The target is a cupin domain-containing protein from Actinomycetes, possibly just one domain of the full protein. The site lies mostly on its β-strands, with a few loop residues alongside.

Target sequence: MSGLWRIGPEEGAEFPYKPADTDTFHVIEGEAELETPDGEKIEVVAGGIYSFPAGFTATWRTRSPFMKFFVVG

Starting binder, a 119-residue nanobody: QVQLQESGGGLVQAGGSLRLSCAASGFTDSSYFEGWYRQAPGKEREFVAWIDTDGDQWYADSVKGRFTISRDNAKNTVYLQMNSLKPEDTAVYYCARLIITWSSLRYYWGQGTQVTVSS

Predicted complex (target, then binder):
């Protein structure tokens, strides 16, 4: 499964991130931060490619208008 | 129609406790997050805590160890137990339900309940 996912800071400033399947994505626009329960911070920024396994948990913080192309599964 | 209704807010002295409740009705989704956000006057709304259908919990750093989120599935109700309250916790507390798919994110909000912590 693949597609474009877009979110702005007004609706997506902070929300839980827990992918049901491995989420691999290329950030096309913007930046966000993932913070794990242990306090580790991971920045996802335009131009980057990131992959998080099923069951990964973090707080997602959108810092700008954000768009990614994702592949799940 | 979908509805979230908060209750349990009020005035409490610093060091005290309150328990907020959020009753949900009209929702049909089987996978979702529920939680609490708060907004103090003149400030942006901030996340407090979430719980998902698996029982996993997320907390803001400012409330870890003091607040506990829980869910009663029989009553379709989420609770926020707030202990060791500080004046900085004063805010309108909003219940939220988040439905997140791989392609979308949708929030539903309650009307808010005021929590005031006096020194």

Nothing here is measured in a lab: all structures and effects are computed. Numbering runs sequentially along each chain, without an antibody scheme.

In the starting model, binder F33, W50, W58 and L98 gather around target P16, while binder D52, D54 and D56 form salt bridges with target K18. In CDR3, L105 rests against target I7 and F15, and W102 against target M1 and F70. This design is the first running best.

## Variant 1: Q57E, L105A

In the Q57E, L105A variant, the binder's predicted hold on the target is weaker. Binder Q57 has no stable contact to lose, but alanine removes most of the side chain covering target I7 and F15. That is the likelier cost, though the new complex cannot be modelled reliably.

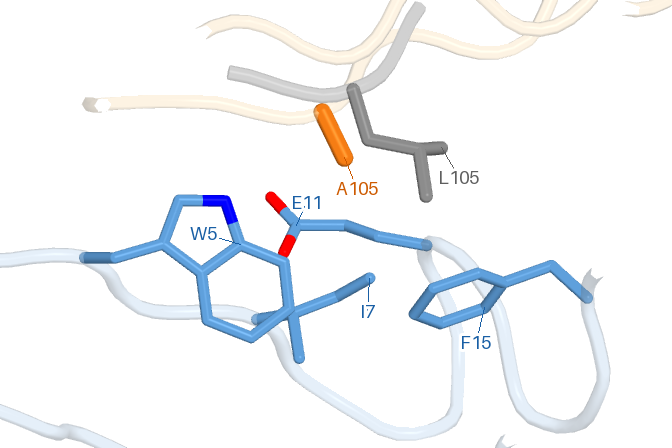
L105A beside target I7 and F15, with the old side chain gray, the new one orange and target residues blue. Each close-up shows one of several predicted models, with close polar atoms joined by dashes; the text goes by what most predictions agree on, which may be fewer bonds.

## Variant 2: D52E, W58I, I100L

Together, D52E, W58I and I100L seem to hurt predicted binding badly, leaving no trustworthy pose. Binder W58 normally lies against target P16, K18 and T57 and hydrogen-bonds to the A58 backbone. Isoleucine has neither its broad ring nor its donor. Lengthening binder D52 may also disturb a salt bridge.

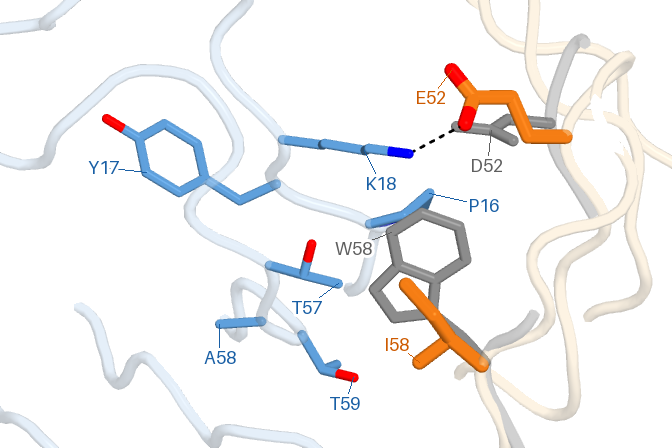
W58I and D52E near target P16, K18, T57 and A58.

## Variant 3: L98I, L105Y

Introducing L98I and L105Y decreases predicted affinity. Binder I98 keeps target P16 but loses F15. Binder Y105 retains leucine's partners and adds target G12, while nearby binder Y107 loses its hydrogen bond to the target E11 backbone. Either new shape may fit less well.

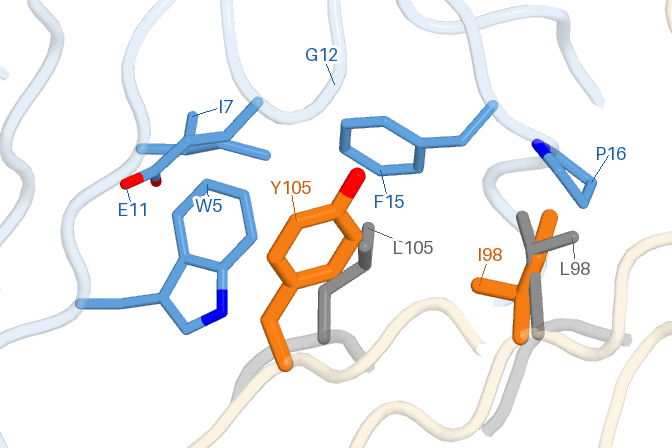
L105Y and L98I near target I7, G12, F15 and P16.

## Variant 4: F33Y, S104G

The F33Y, S104G form is predicted to grip less tightly. Binder Y33 still meets target P16, and the CDR3 backbone gains hydrogen bonds to target W5 and R6, including one from G104. These contacts do not explain the decline.

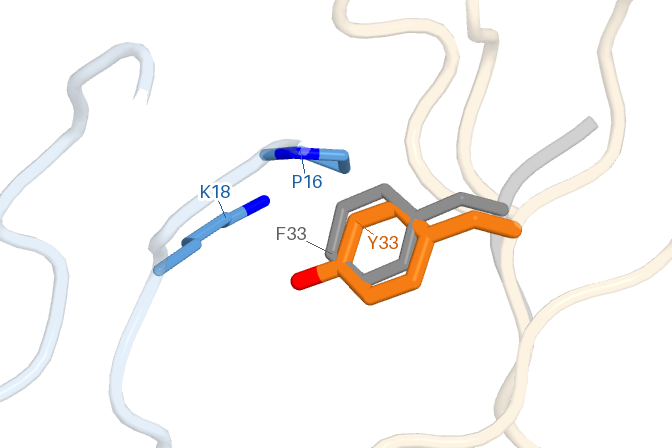
F33Y beside target P16 and K18.

## Variant 5: F33L, S104I, L105K

With F33L, S104I and L105K, the predicted hold is much weaker, and the binder's placement is uncertain. Lysine brings a charge to the position facing nonpolar target I7 and F15, and F33L removes a ring from beside target P16. Either could be costly, as could the bulkier I104.

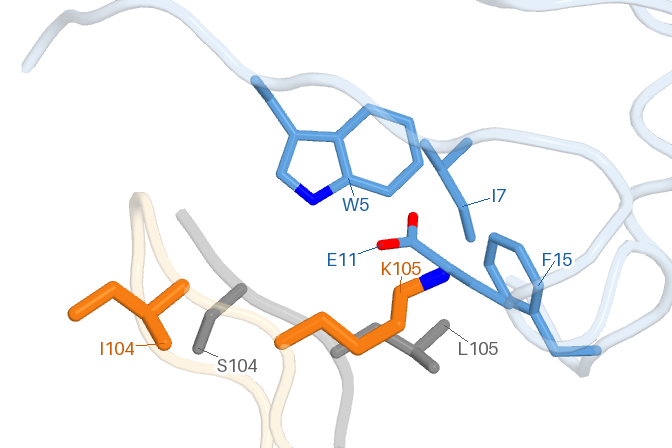
L105K and S104I near target W5, I7 and F15.

## Variant 6: F33R, L105W, Y107W

The combination of F33R, L105W and Y107W appears to damage computed binding severely. No dependable pose emerges. Arginine may suit target P16 poorly, and the tryptophans may crowd the surface around target I7, E11 and F15.

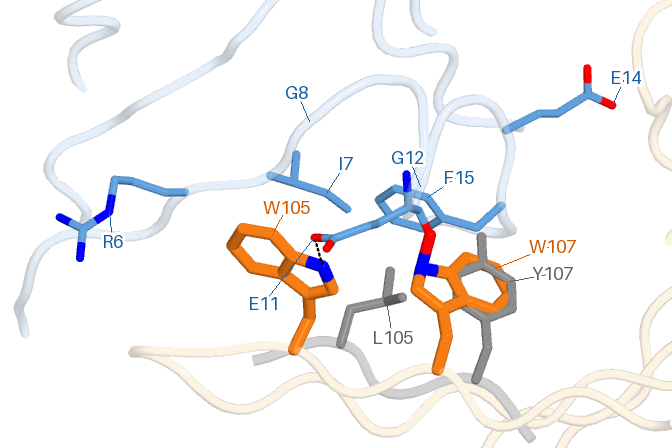
L105W and Y107W near target I7, E11 and F15.

## Variant 7: W102S, S103T

Introducing W102S and S103T increases predicted affinity. Binder S102 still touches target M1 and F70, so a large ring seems unnecessary there. Binder T103 now also reaches F70, where the earlier serine only grazes target W5. Its extra methyl may help, but neither change is tested alone. Both enter the running best.

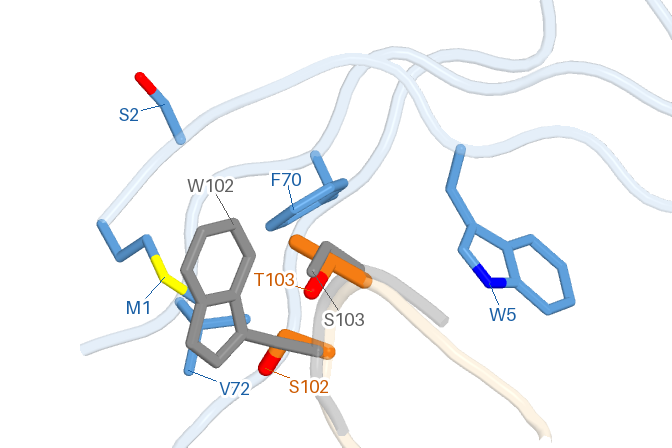
W102S and S103T near target M1, W5 and F70.

## Variant 8: F33Y, T53V

The F33Y, T53V form grips less tightly in the prediction. Binder position 53 makes no lasting contact either way. In the running best, F33 touches target P16 and K18, whereas tyrosine keeps only P16. CDR3 gains backbone hydrogen bonds but leaves target F70, so lost packing may outweigh them.

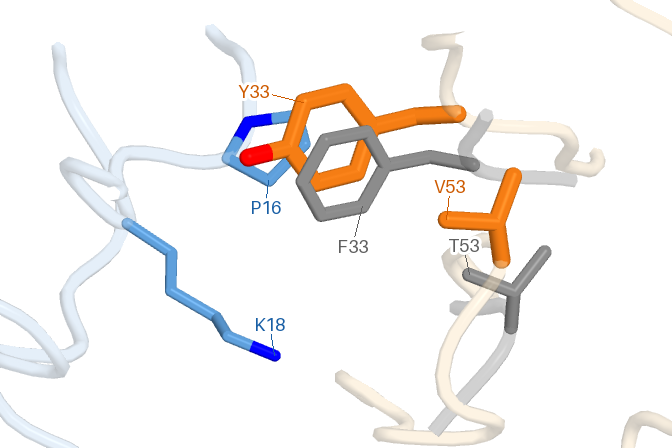
F33Y and T53V with target P16 and K18.

## Variant 9: S31D, T101L, S104G

In the S31D, T101L, S104G variant, the modelled hold is about unchanged. Binder D31 has no stable contact, and the L101 and G104 backbones hydrogen-bond to target W5. Binder W50 meanwhile loses target E14, F15 and T59, perhaps cancelling the gain. These changes are not kept.

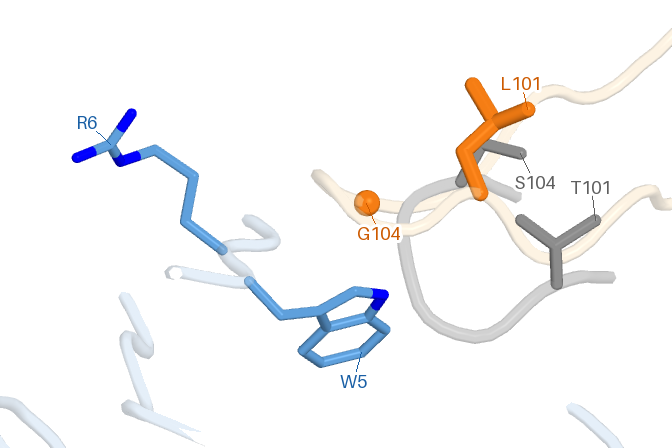
S104G and T101L beside target W5 and R6.

## Variant 10: W50Y, W58K, L105T

Together, W50Y, W58K and L105T seem to hurt predicted binding greatly, and no reliable complex results. Both binder tryptophans around target P16 are replaced, and lysine may repel target K18. Threonine also offers target I7 and F15 less nonpolar surface.

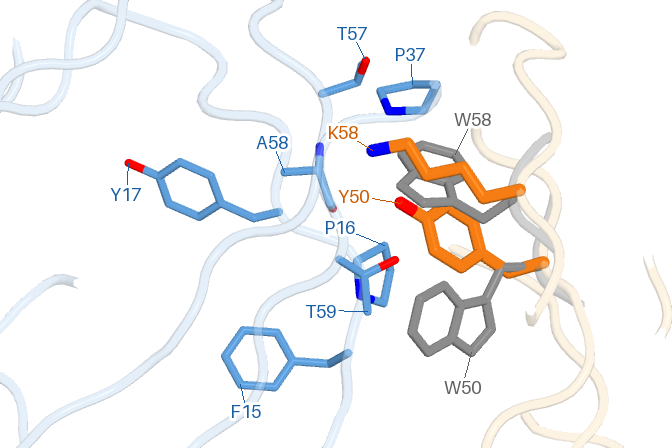
W50Y and W58K, laid onto the earlier design's pose, near target F15, P16, T57 and T59.

## Variant 11: F33Y, S104G

Introducing F33Y and S104G, this time alongside S102 and T103, sharply decreases predicted affinity. Binder Y33 trades packing against target K18 for a hydrogen bond to its backbone, and binder G104 bonds to target W5. Elsewhere, some packing on target P16, T59 and F70 disappears, and the added bonds apparently fail to compensate.

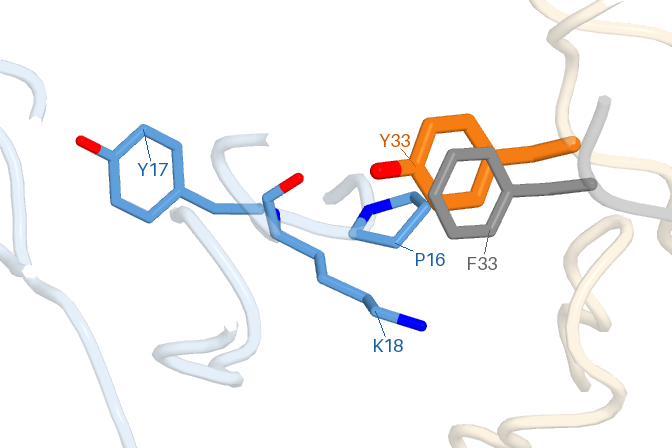
F33Y beside target P16, Y17 and K18.

## Variant 12: W50M, L98Y, Y107T

The W50M, L98Y, Y107T form is expected to grip far less tightly. In the running best, W50 and L98 both meet target P16, and Y107 bonds to the target E14 backbone. Tyrosine may overfill position 98 and threonine may fall short, but there is no credible pose to check.

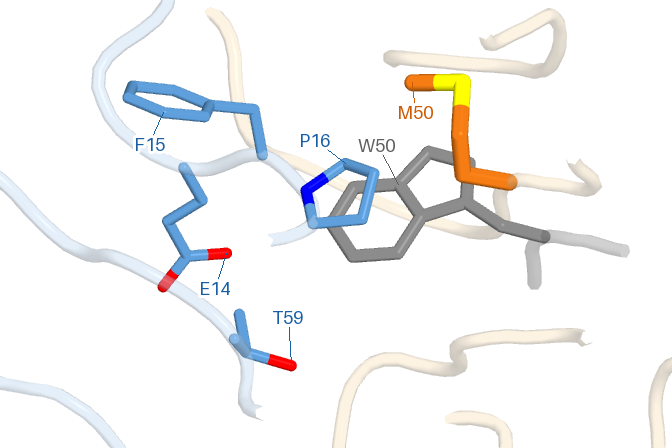
W50M near target E14, F15, P16 and T59.

## Variant 13: I100Y, L105I

With I100Y and L105I, the predicted hold is stronger. Binder I100 lies against target F15 and P16; tyrosine instead spans target W5 and F15 and hydrogen-bonds to the P16 backbone. A ring with a polar tip plausibly suits this mix of aromatic surface and exposed backbone. Binder I105 keeps target I7 and F15, while binder T103 and S104 gain bonds to target R6 and W5. Both changes join the running best, their separate contributions unknown.

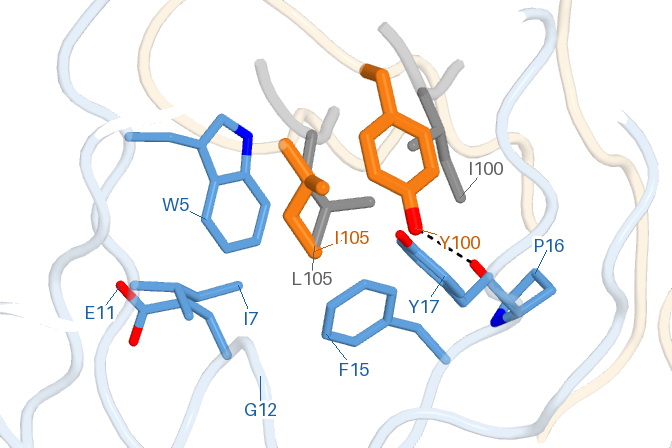
L105I and I100Y near target W5, I7, F15 and P16.

## Variant 14: F33Y, L98F, T103D

The set F33Y, L98F and T103D appears to hurt computed binding badly. Binder F98 adds contact with target P16, and binder D103 keeps the backbone bond to target R6. However, target K18 loses both its packing with binder position 33 and its salt bridge with binder D54, which may account for the drop.

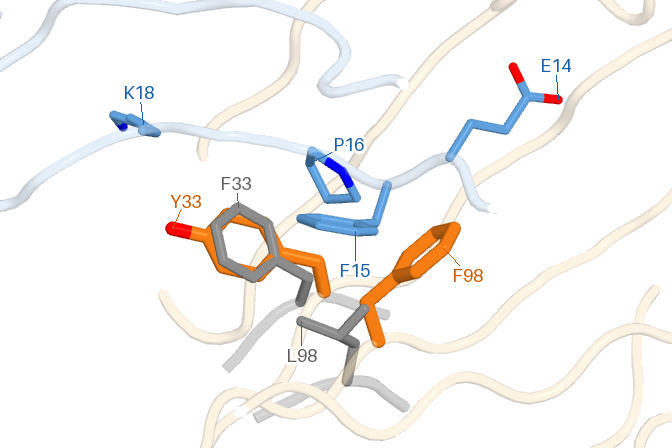
L98F and F33Y near target F15, P16 and K18.

## Variant 15: S104T, I105T

Introducing S104T and I105T greatly decreases predicted affinity. Binder T104 preserves serine's hydrogen bonds, but binder T105 loses target F15 and binder Y100 loses target W5. Thinner hydrophobic packing is a likely cause.

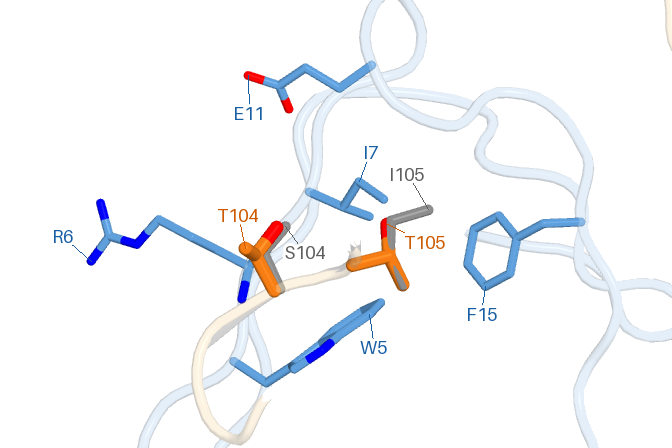
I105T and S104T near target W5, R6, I7 and F15.

## Variant 16: T103I, S104D

The T103I, S104D form is predicted to grip far less tightly. Binder I103 maintains the backbone pairing with target R6. Binder D104 merely brushes target W5 and R6, without serine's hydrogen bonds, suggesting that a carboxylate fits poorly against this strand.

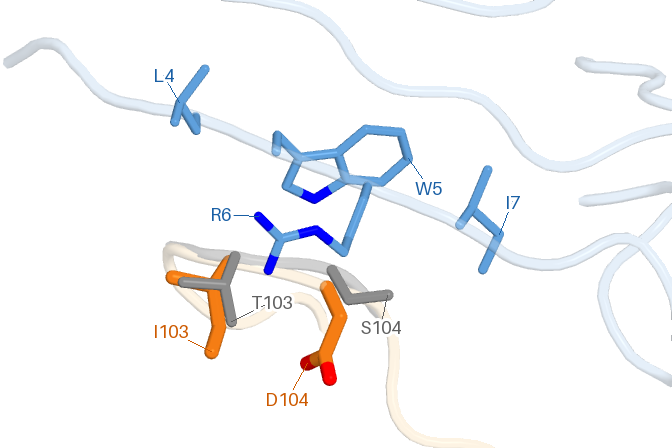
T103I and S104D beside target L4, W5, R6 and I7.

## Variant 17: W50V, S104G, I105L

In the W50V, S104G, I105L variant, the computed hold is stronger. By now binder W50 touches only target P16, a contact valine preserves, and binder L105 covers target I7 and F15 as isoleucine does. Binder G104 gives up the bond to target R6 but keeps the one to W5, which binder T101 now also bonds. Smaller side chains may let the binder settle more comfortably. All three changes are kept.

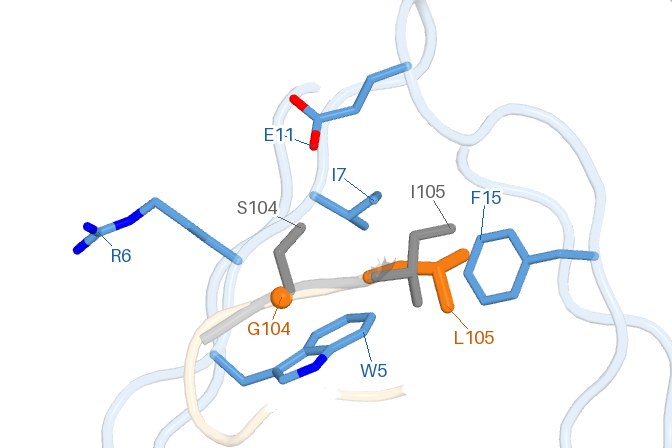
I105L and S104G near target W5, R6, I7 and F15.

## The resulting design

Variant 17 is the overall best and is predicted to bind far better than the start. It carries W50V, I100Y, W102S, S103T and S104G, and its interface is modelled with confidence.

Final sequence: QVQLQESGGGLVQAGGSLRLSCAASGFTDSSYFEGWYRQAPGKEREFVAVIDTDGDQWYADSVKGRFTISRDNAKNTVYLQMNSLKPEDTAVYYCARLIYTSTGLRYYWGQGTQVTVSS

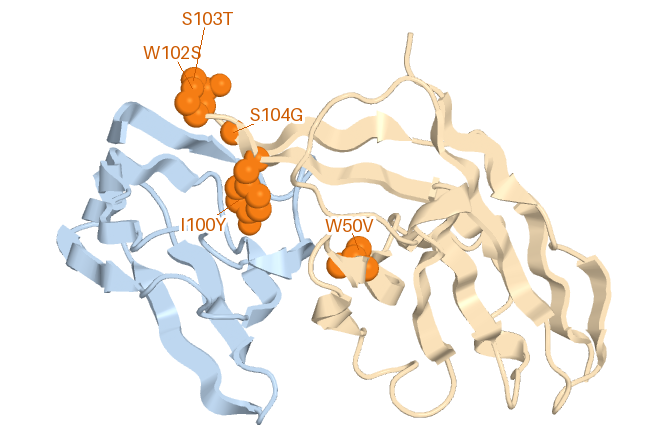
The final complex, with the target pale blue, the binder pale orange and side chains that differ from the start as orange spheres.

The predictions favor a binder that encloses target P16 and K18 with F33 and W58, backed by aspartates at 52, 54 and 56. In CDR3, they favor tyrosine at 100 against target W5 and F15, and leucine or isoleucine at 105 against target I7 and F15. Threonine at 103 and glycine or serine at 104 accommodate backbone bonds to target W5 and R6, although those bonds alone do not ensure a gain. Binder positions 50 and 102 can be small.

The predictions argue against replacing binder W58, placing aspartate at 104, or making 105 tiny, polar or aromatic. Every variant that changes binder F33 or L98 also fares worse, even with a substitution as mild as F33Y. Since every change is tried alongside others, these preferences remain inferences.